The target is bacteriohemerythrin, a bacterial protein.

Target sequence: MDLVTWDNSYSVKINSIDEQHKKLIDIINRLHAAMSEGKSKEHISDILKEVLDYTKYHFTYEEELMQKAGYEDLEGHKQIHNKFISEIENFCERHKKGDLFLSFELSTSLFDWLINHIKGTDMLYTEKMLAQGLN

Starting binder sequence: SEEEEEEEIERVFEEFERYLDEIEEAPEDDIKALFAYLILYDALRYQVEYSPFKGVPAFQELLDRMEARKDEVERRFRRLMRELR

The predicted pose of the binder on its target:
């Protein structure tokens, strides 16, 4: 069962970013399913790497659009992104060391980030991007 | 050693209890706490079914306690998620 299902309330009105947020949601749901089904440490590590790699790609893409749009608080947004990347990297390292409660902590952190960041922080750049015709 | 394994089992059980206590102290409409409950339930169920904790009565008792509330927690979580729209 998916813990998070896309609906229009997640939309930031920028089609390319919405598609990437949908992919992040899909990867997060697959990580949770793998943990719930007791998949191997190696399988979970592969999904964690996918989370990290795609999140880095997505943040770079967002930041490039914010720069093209002249979004005023690009640096503040980048700092939020950098902090989250560091958190994911820490989870990946702890997973390699076999931390038993990592799955619980990771899923909770990803959920909290997804709700607060996509539905809140990412909404702040929408008007500026639309004004510049970005999509 | 067997002593180190027994200490690890007790530590893990105490960690589950601590997390559950924190979750249950949160307001009943705290969506993060409801999510955490569902995840902790899945983690505990896995430990009871597939690990050296299989057959430890304290883990099964904790799982039964969480299972008694799981459906209500899930219904409340889903309702609150819809309300975030």
């Amino acid at each position: 069962m998916d813990l998070v299902t896309w609906d229009n309330s997640y939309s930031v009105k920028i089609n390319s970013i919405d598609e990437q947020h949908k992919k992040l949601i899909d990867i997060i749901n697959r990580l949770h399913a793998a943990m719930s089904e007791g998949k191997s440490k190696e399988h979970i590590s592969d999904i964690l790497k996918e989370v990290l790699d795609y999140t880095k790609y997505h943040f770079t893409y967002e930041e490039e659009l914010m720069q093209k749009a002249g979004y005023e608080d690009l640096e503040g947004h980048k700092q939020i992104h950098n902090k989250f990347i560091s958190e994911i990297e820490n989870f990946c390292e702890r997973h390699k060391k076999g931390d038993l409660f990592l799955s619980f902590e990771l899923s909770t952190s990803l959920f909290d980030w997804l709700i607060n960041h996509i539905k809140g922080t990412d909404m702040l750049y929408t008007e500026k991007m639309l004004a510049q015709g970005l999509n | 050693s067997e002593e180190e394994e027994e200490e690890e089992i007790e530590r893990v059980f105490e960690e589950f209890e601590r997390y559950l206590d924190e979750i249950e102290e949160a307001p009943e409409d705290d969506i993060k706490a409801l999510f955490a409950y569902l995840i902790l339930y899945d983690a505990l169920r896995y430990q009871v079914e597939y690990s050296p904790f299989k057959g430890v009565p304290a883990f099964q008792e904790l799982l039964d306690r969480m299972e008694a509330r799981k459906d209500e927690v899930e219904r409340r979580f889903r309702r609150l998620m819809r309300e975030l729209r």

All the structures and binding effects we discuss come from computation rather than measurement.

## Mutant 1: F16I/Y19F

We begin in the binder's first helix with F16I/Y19F, which scores below the starting design. Originally, Phe16 and Tyr19 both rest against the target's Phe101, and Tyr19 also touches target Phe104 and hydrogen bonds to Glu105. The mutant cannot be placed reliably on the target. It gives up an aromatic ring at one position and a hydroxyl at the other, and either loss could be responsible. We keep the starting design.

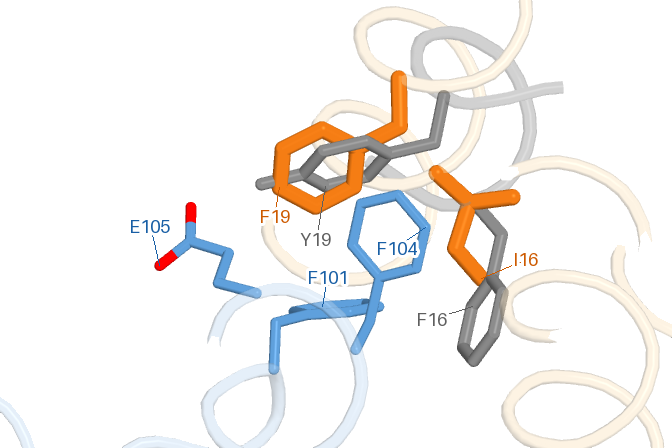
F16I/Y19F beside target Phe101, Phe104 and Glu105, with old side chains in gray, new ones in orange and target residues in blue. These views use one predicted model apiece and draw its polar contacts as dashes; the text goes by what most predictions agree on, which may be fewer bonds.

## Mutant 2: R85Y

At the binder's last residue, R85Y is predicted to weaken binding. Arg85 lies against the target's Ser9, whereas the tyrosine version has no dependable binding pose. A rigid aromatic ring may be harder to accommodate here than a flexible chain, though we have no new contacts to test that idea against.

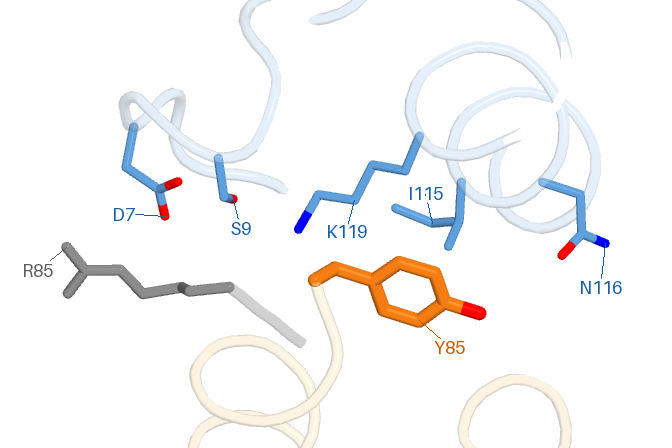
R85Y with target Asp7, Ser9, Ile115, Asn116 and Lys119.

## Mutant 3: L40Y

With L40Y, in the second helix, computed binding goes down sharply. Leu40 makes a hydrophobic contact with the target's Phe104, and with tyrosine in its place the arrangement of the complex becomes uncertain. Plausibly, a longer side chain with a polar tip fits poorly against that ring. Leucine stays.

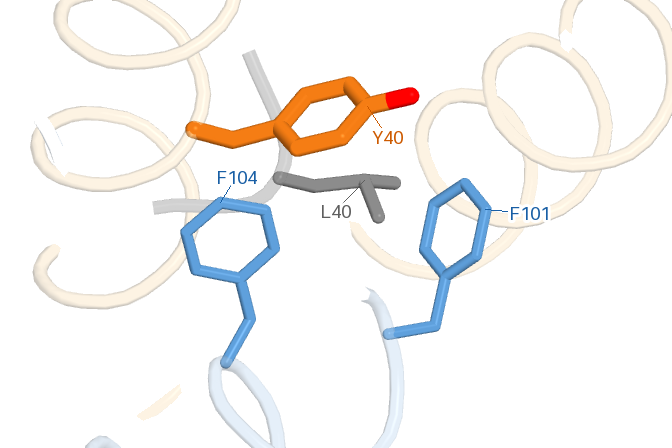
L40Y next to target Phe101 and Phe104.

## Mutant 4: Y46E/K54R

The pair Y46E/K54R scores above the starting design. Tyr46, in the second helix, leans on the target's Gly38, while its glutamate replacement has no persistent partner in this model. Loop position 54 has none before or after. Elsewhere, binder Ile39 loses target Leu3 and His32, and binder Asp42 loses its hydrogen bond to His32.

These losses do not explain the gain, and we cannot tell which mutation is responsible. Both go forward in the best design so far.

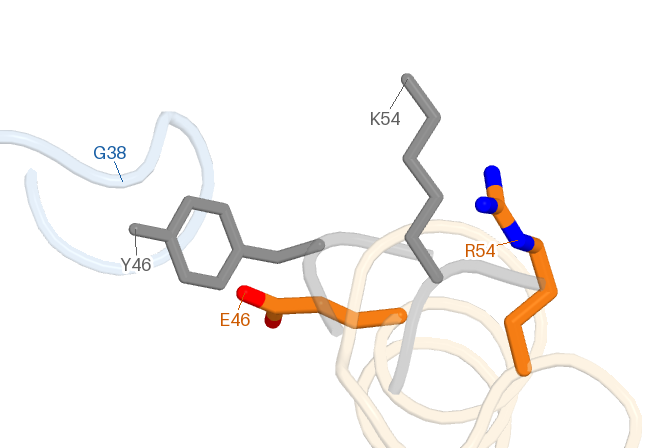
Y46E/K54R, shown with target Gly38.

## Mutant 5: R85Q

R85Q is inferior by the score to the best design so far. In that design, binder Arg85 sits against the target's Asp7 and forms a salt bridge with it. Neutral glutamine only grazes target Ser9. The likely cost is that it gives up the Asp7 contact and gets little in return.

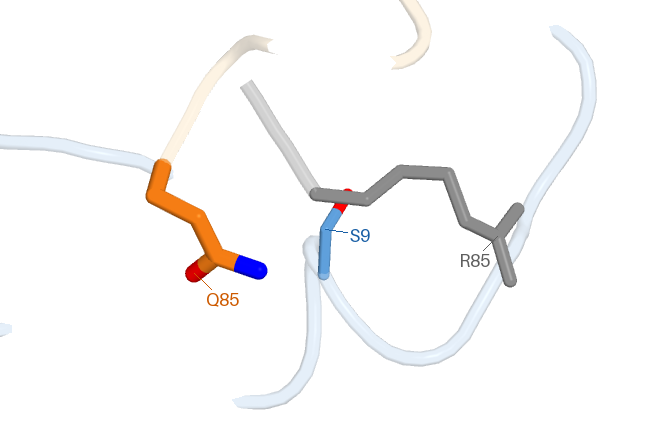
R85Q near target Ser9, with the old binder laid onto the new pose.

## Mutant 6: A36W

Next comes A36W, in the second helix, and it is predicted to destabilize the complex severely. Ala36 puts its methyl group directly against the target's Phe104, and with tryptophan there, no convincing pose emerges. We can infer that the helix approaches the target too closely at this point to make room for an indole ring.

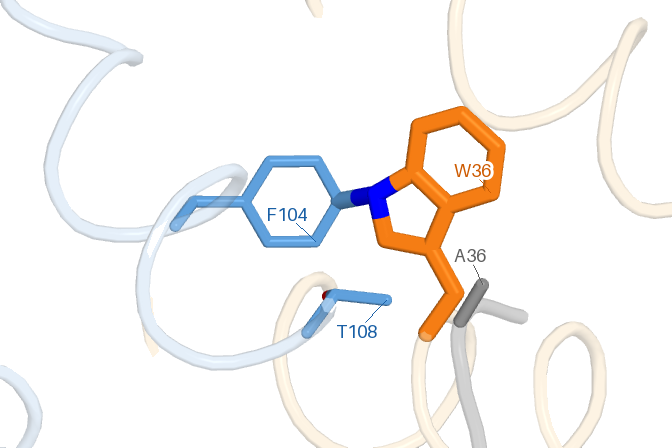
A36W alongside target Phe104 and Thr108.

## Mutant 7: L40I/L84I

L40I/L84I scores far below the best design so far. Yet binder Ile40 keeps the contact with target Phe104 and adds Phe101. In the third helix, Ile84 still touches target Ile115 and hydrogen bonds through its backbone to Lys119. Binder Ile39 even regains target His32.

The contacts therefore do not account for the drop. Isoleucine branches close to the backbone and is less favorable in a helix than leucine, which might matter at either site.

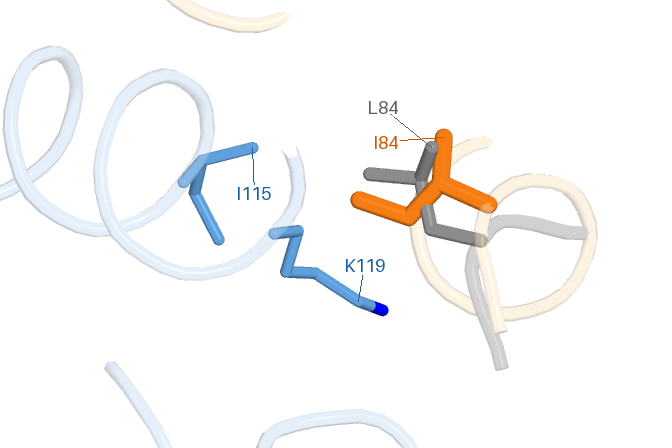
The L84I mutation with target Ile115 and Lys119.

## Mutant 8: L84T

Computed binding goes down with L84T. Threonine preserves the backbone hydrogen bond to the target's Lys119 and adds a hydrogen bond to the same residue, but it loses leucine's contact with target Ile115. This suggests that the extra polar interaction does not make up for leucine's hydrophobic packing or its preference for a helix.

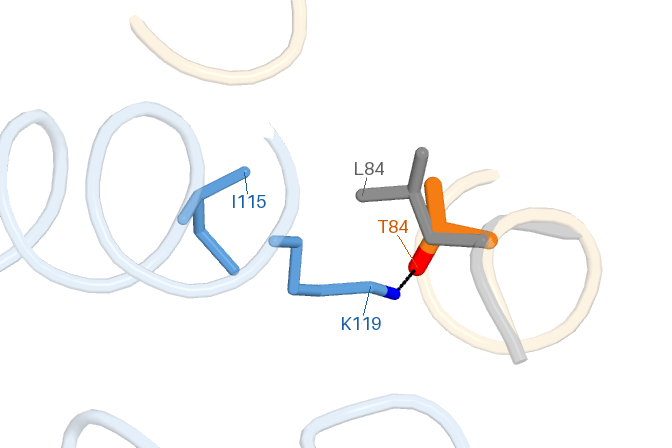
L84T beside target Ile115 and Lys119.

## Mutant 9: I31V

Near the start of the second helix, I31V leaves computed binding essentially unchanged. Ile31 rests on the target's Phe111, and valine, one carbon smaller, only just reaches it. The full extent of this contact seems to matter little. We retain isoleucine.

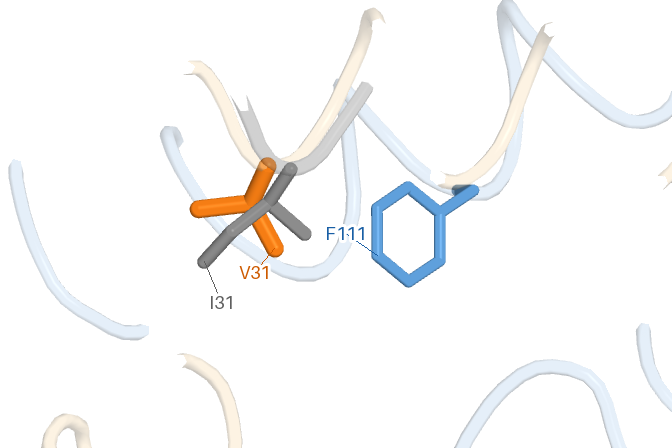
I31V next to target Phe111.

## Mutant 10: I39M

I39M, in the middle of the second helix, is predicted to strengthen binding. Both side chains contact the target's Phe104, so there is no change of partner to explain it. Methionine is unbranched and flexible, and may settle against that surface more comfortably while also suiting the helix. Met39 joins the best design so far.

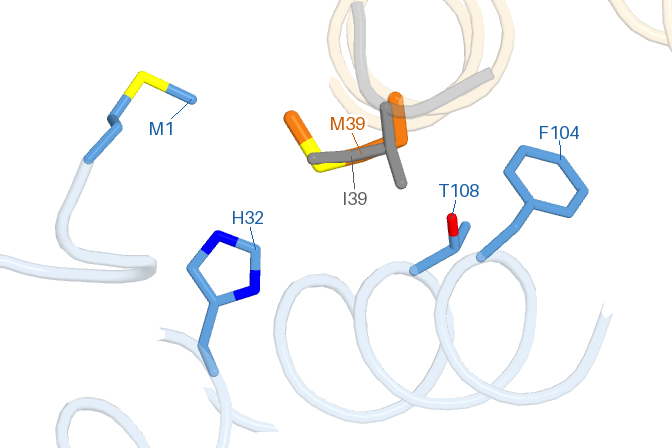
I39M among target Met1, His32, Phe104 and Thr108.

## Mutant 11: D42L

One helical turn along, D42L is superior by the score. At this stage Asp42 has no lasting contact with the target, whereas leucine lies against target Met35 and Ser36. The neighbors adjust too: binder Lys32 trades target Thr108 for Phe111, and binder Phe35 and Leu38 reach target Ile28 and Leu3, respectively.

Replacing an unpartnered charge with a nonpolar side chain that can pack is a reasonable explanation, since a carboxylate is costly to shield from water. We carry Leu42 forward.

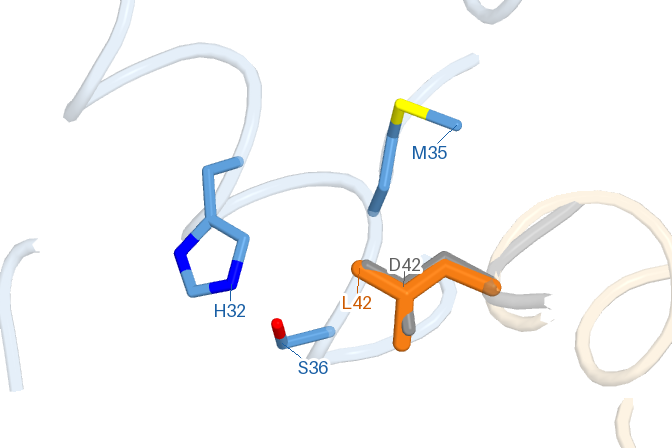
D42L with target His32, Met35 and Ser36, the old binder superimposed on the new pose.

## Mutant 12: E10R

E10R reverses a charge in the first helix and scores about level with the best design so far. Neither glutamate nor arginine engages the target consistently, which fits a position outside the interface. Glu10 remains.

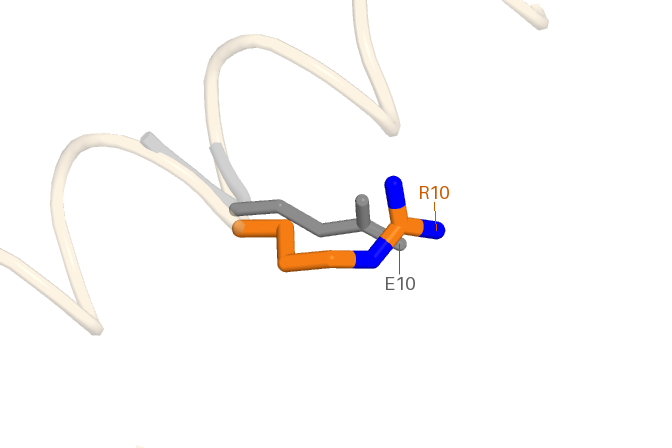
E10R, with no target residue near enough to draw.

## Mutant 13: V12W/Q47I

V12W/Q47I makes no appreciable difference to predicted binding. In the first helix, Trp12 keeps valine's contacts with target Leu100 and Phe101 and extends to Asp99. In the second, Ile47 settles against target Leu100, which glutamine only brushes. Binder Ile23 also gains target Phe104, and binder Tyr50 shifts from target Gly38 to Lys41. The added contact brings no computed benefit, and neither mutation is kept.

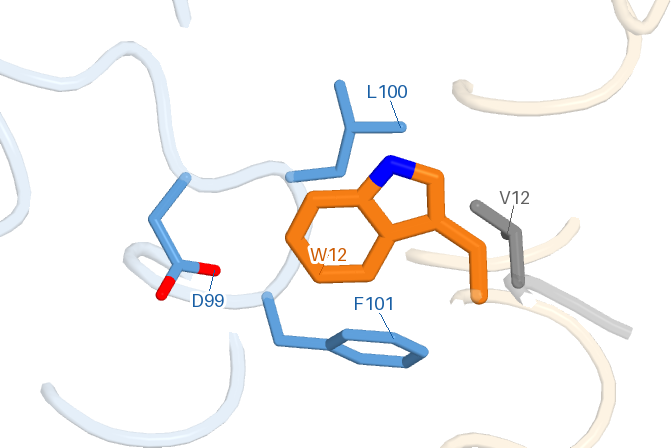
The V12W mutation beside target Asp99, Leu100 and Phe101.

## Mutant 14: E25A/Y50M/F77W

With E25A/Y50M/F77W, computed binding goes up. Position 25, in the first helix, has no regular target partner either way. Loop residue Tyr50 contacts target Glu37 and Gly38, while Met50 merely skims Lys41. In the third helix, Trp77 meets the same target residues as phenylalanine, Leu3 and Phe111.

Elsewhere, binder Met39 gains target Thr108, and binder Leu84 picks up target Ile115. Binder Phe35, Leu38 and Glu46 lose target Ile28, Leu3 and Met35, respectively. The larger ring at 77 may cover its hydrophobic partners better, or alanine may favor the first helix, but we cannot separate the effects. All three mutations enter the best design so far.

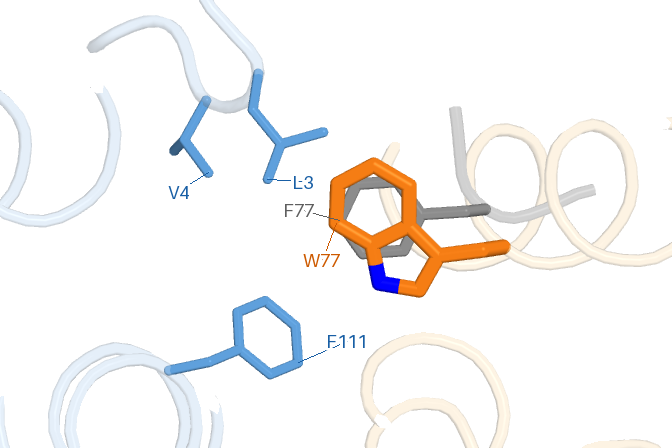
The F77W mutation with target Leu3, Val4 and Phe111.

## Mutant 15: F16L/L42F

F16L/L42F is predicted to destabilize the complex. Binder Leu16 still touches target Phe101, and binder Phe42 adds target His32 to Met35 and Ser36. Binder Ile31 and Lys32 gain target Ile115, with Lys32 also hydrogen bonding to Asn116.

The first helix, however, loses ground: Val12 parts from target Leu100, and Glu15 and Tyr19 part from target Phe101. That loosening may outweigh the gains, although either mutation could cause it.

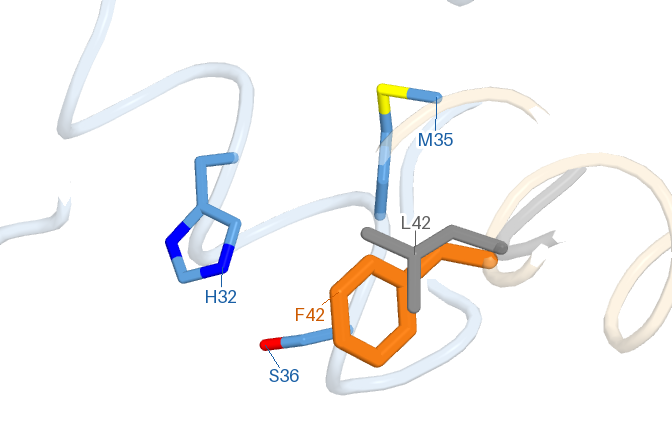
The L42F mutation near target His32, Met35 and Ser36.

## Mutant 16: K32E/F35L/L84A

K32E/F35L/L84A is far inferior by the score, and the mutant has no trustworthy pose. Beforehand, binder Lys32 touches target Phe111 and forms a salt bridge with Asp112. Binder Phe35 spans target Leu3, Ser107, Thr108 and Phe111, and binder Leu84 meets target Ile115 and Lys119. Glutamate would be expected to repel Asp112, while the other mutations shrink hydrophobic side chains. Any or all of these may contribute.

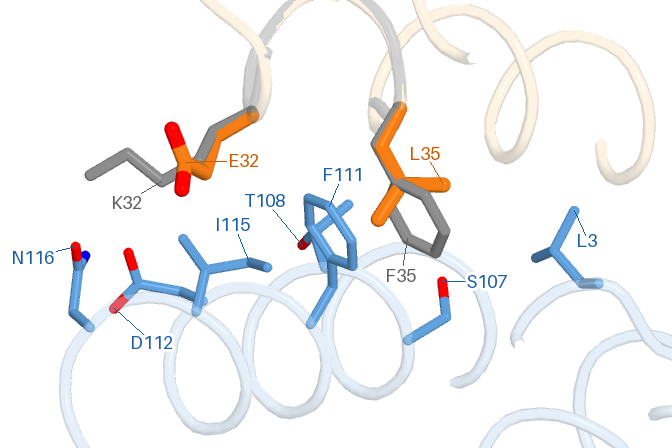
K32E and F35L laid onto the earlier design's pose, with target residues including Leu3, Thr108, Phe111 and Asp112.

## Mutant 17: K32N/L40F/L42F

K32N/L40F/L42F scores below the best design so far. Binder Asn32 stays on target Phe111 but replaces the salt bridge to Asp112 with a hydrogen bond. The new rings at 40 and 42 keep the leucines' partners and add target Phe101 and His32, respectively.

Meanwhile, binder Val12 loses target Phe101, binder Met39 loses target Thr108, and binder Glu46 loses a hydrogen bond to the backbone of target Lys39. The missing charge pair and crowding by the rings are both possible causes.

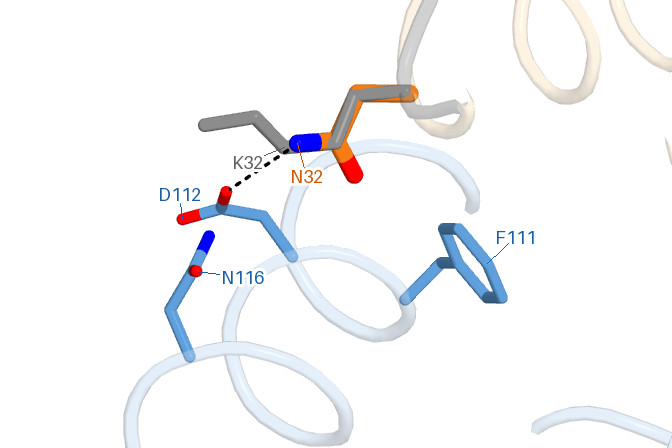
The K32N mutation with target Phe111, Asp112 and Asn116.

## Mutant 18: R85L

Computed binding holds about steady with R85L. Leucine cannot form arginine's salt bridge, but it stays against target Asp7 and also reaches Tyr10 and Lys119. Binder Leu84 gains packing against Lys119 as well. These contacts may compensate for the lost charge in a way that glutamine's do not. We keep Arg85.

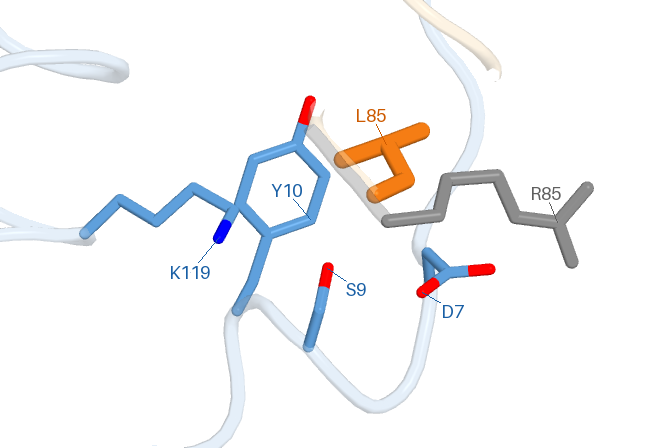
R85L among target Asp7, Ser9, Tyr10 and Lys119.

## What the target asks of a binder

The best design overall is mutant 14, which carries E25A/I39M/D42L/Y46E/Y50M/K54R/F77W relative to the start. It scores far above the starting design, and its interface is predicted with confidence.

Final binder sequence: SEEEEEEEIERVFEEFERYLDEIEAAPEDDIKALFAYLMLYLALREQVEMSPFRGVPAFQELLDRMEARKDEVERRWRRLMRELR

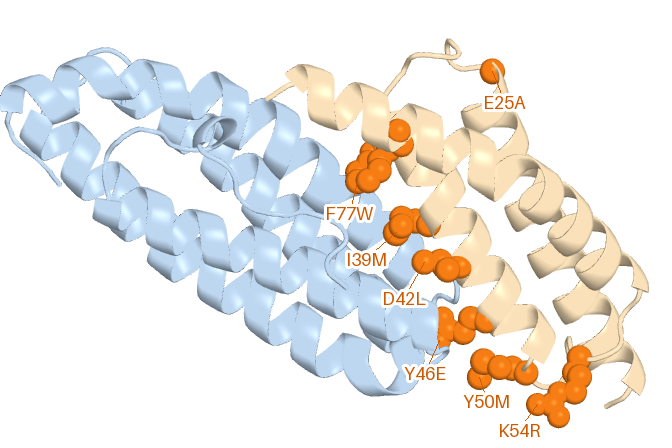
The whole final complex, with the target in pale blue, the binder in pale orange and side chains that differ from the start as orange spheres.

The predictions favor a hydrophobic face fitted around the target's Phe101, Phe104 and Phe111. On the binder's first helix, Val12, Glu15, Phe16 and Tyr19 gather around Phe101, with Tyr19 also hydrogen bonding to target Glu105. Against Phe104, the preferred binder residues are a small alanine at 36, a flexible methionine at 39 and leucine at 40. Around Phe111 sit binder Ile31, Phe35, Trp77 and Met81, although tryptophan's own contribution is never isolated. Leucine is favored over aspartate at 42, facing target Met35 and Ser36, and over threonine at 84, facing target Ile115.

Polar contacts border this face. Binder Lys32 and Arg85 pair with target Asp112 and Asp7, though a leucine that packs does about as well at 85. In the final model, binder Arg45 hydrogen bonds to the backbone of target Ser36, and binder Glu46 to target Lys39 and Ser40.

The predictions argue most clearly against tryptophan at 36 and tyrosine at 40, and also disfavor tyrosine or glutamine at 85. From combined mutations alone, they suggest caution about removing the rings at 16 and 35 or the positive charge at 32, and about putting phenylalanine at 42 or isoleucine at 40 and 84. Above all, they favor side chains that fit the available space, since extra bulk and extra contacts do not reliably raise computed binding.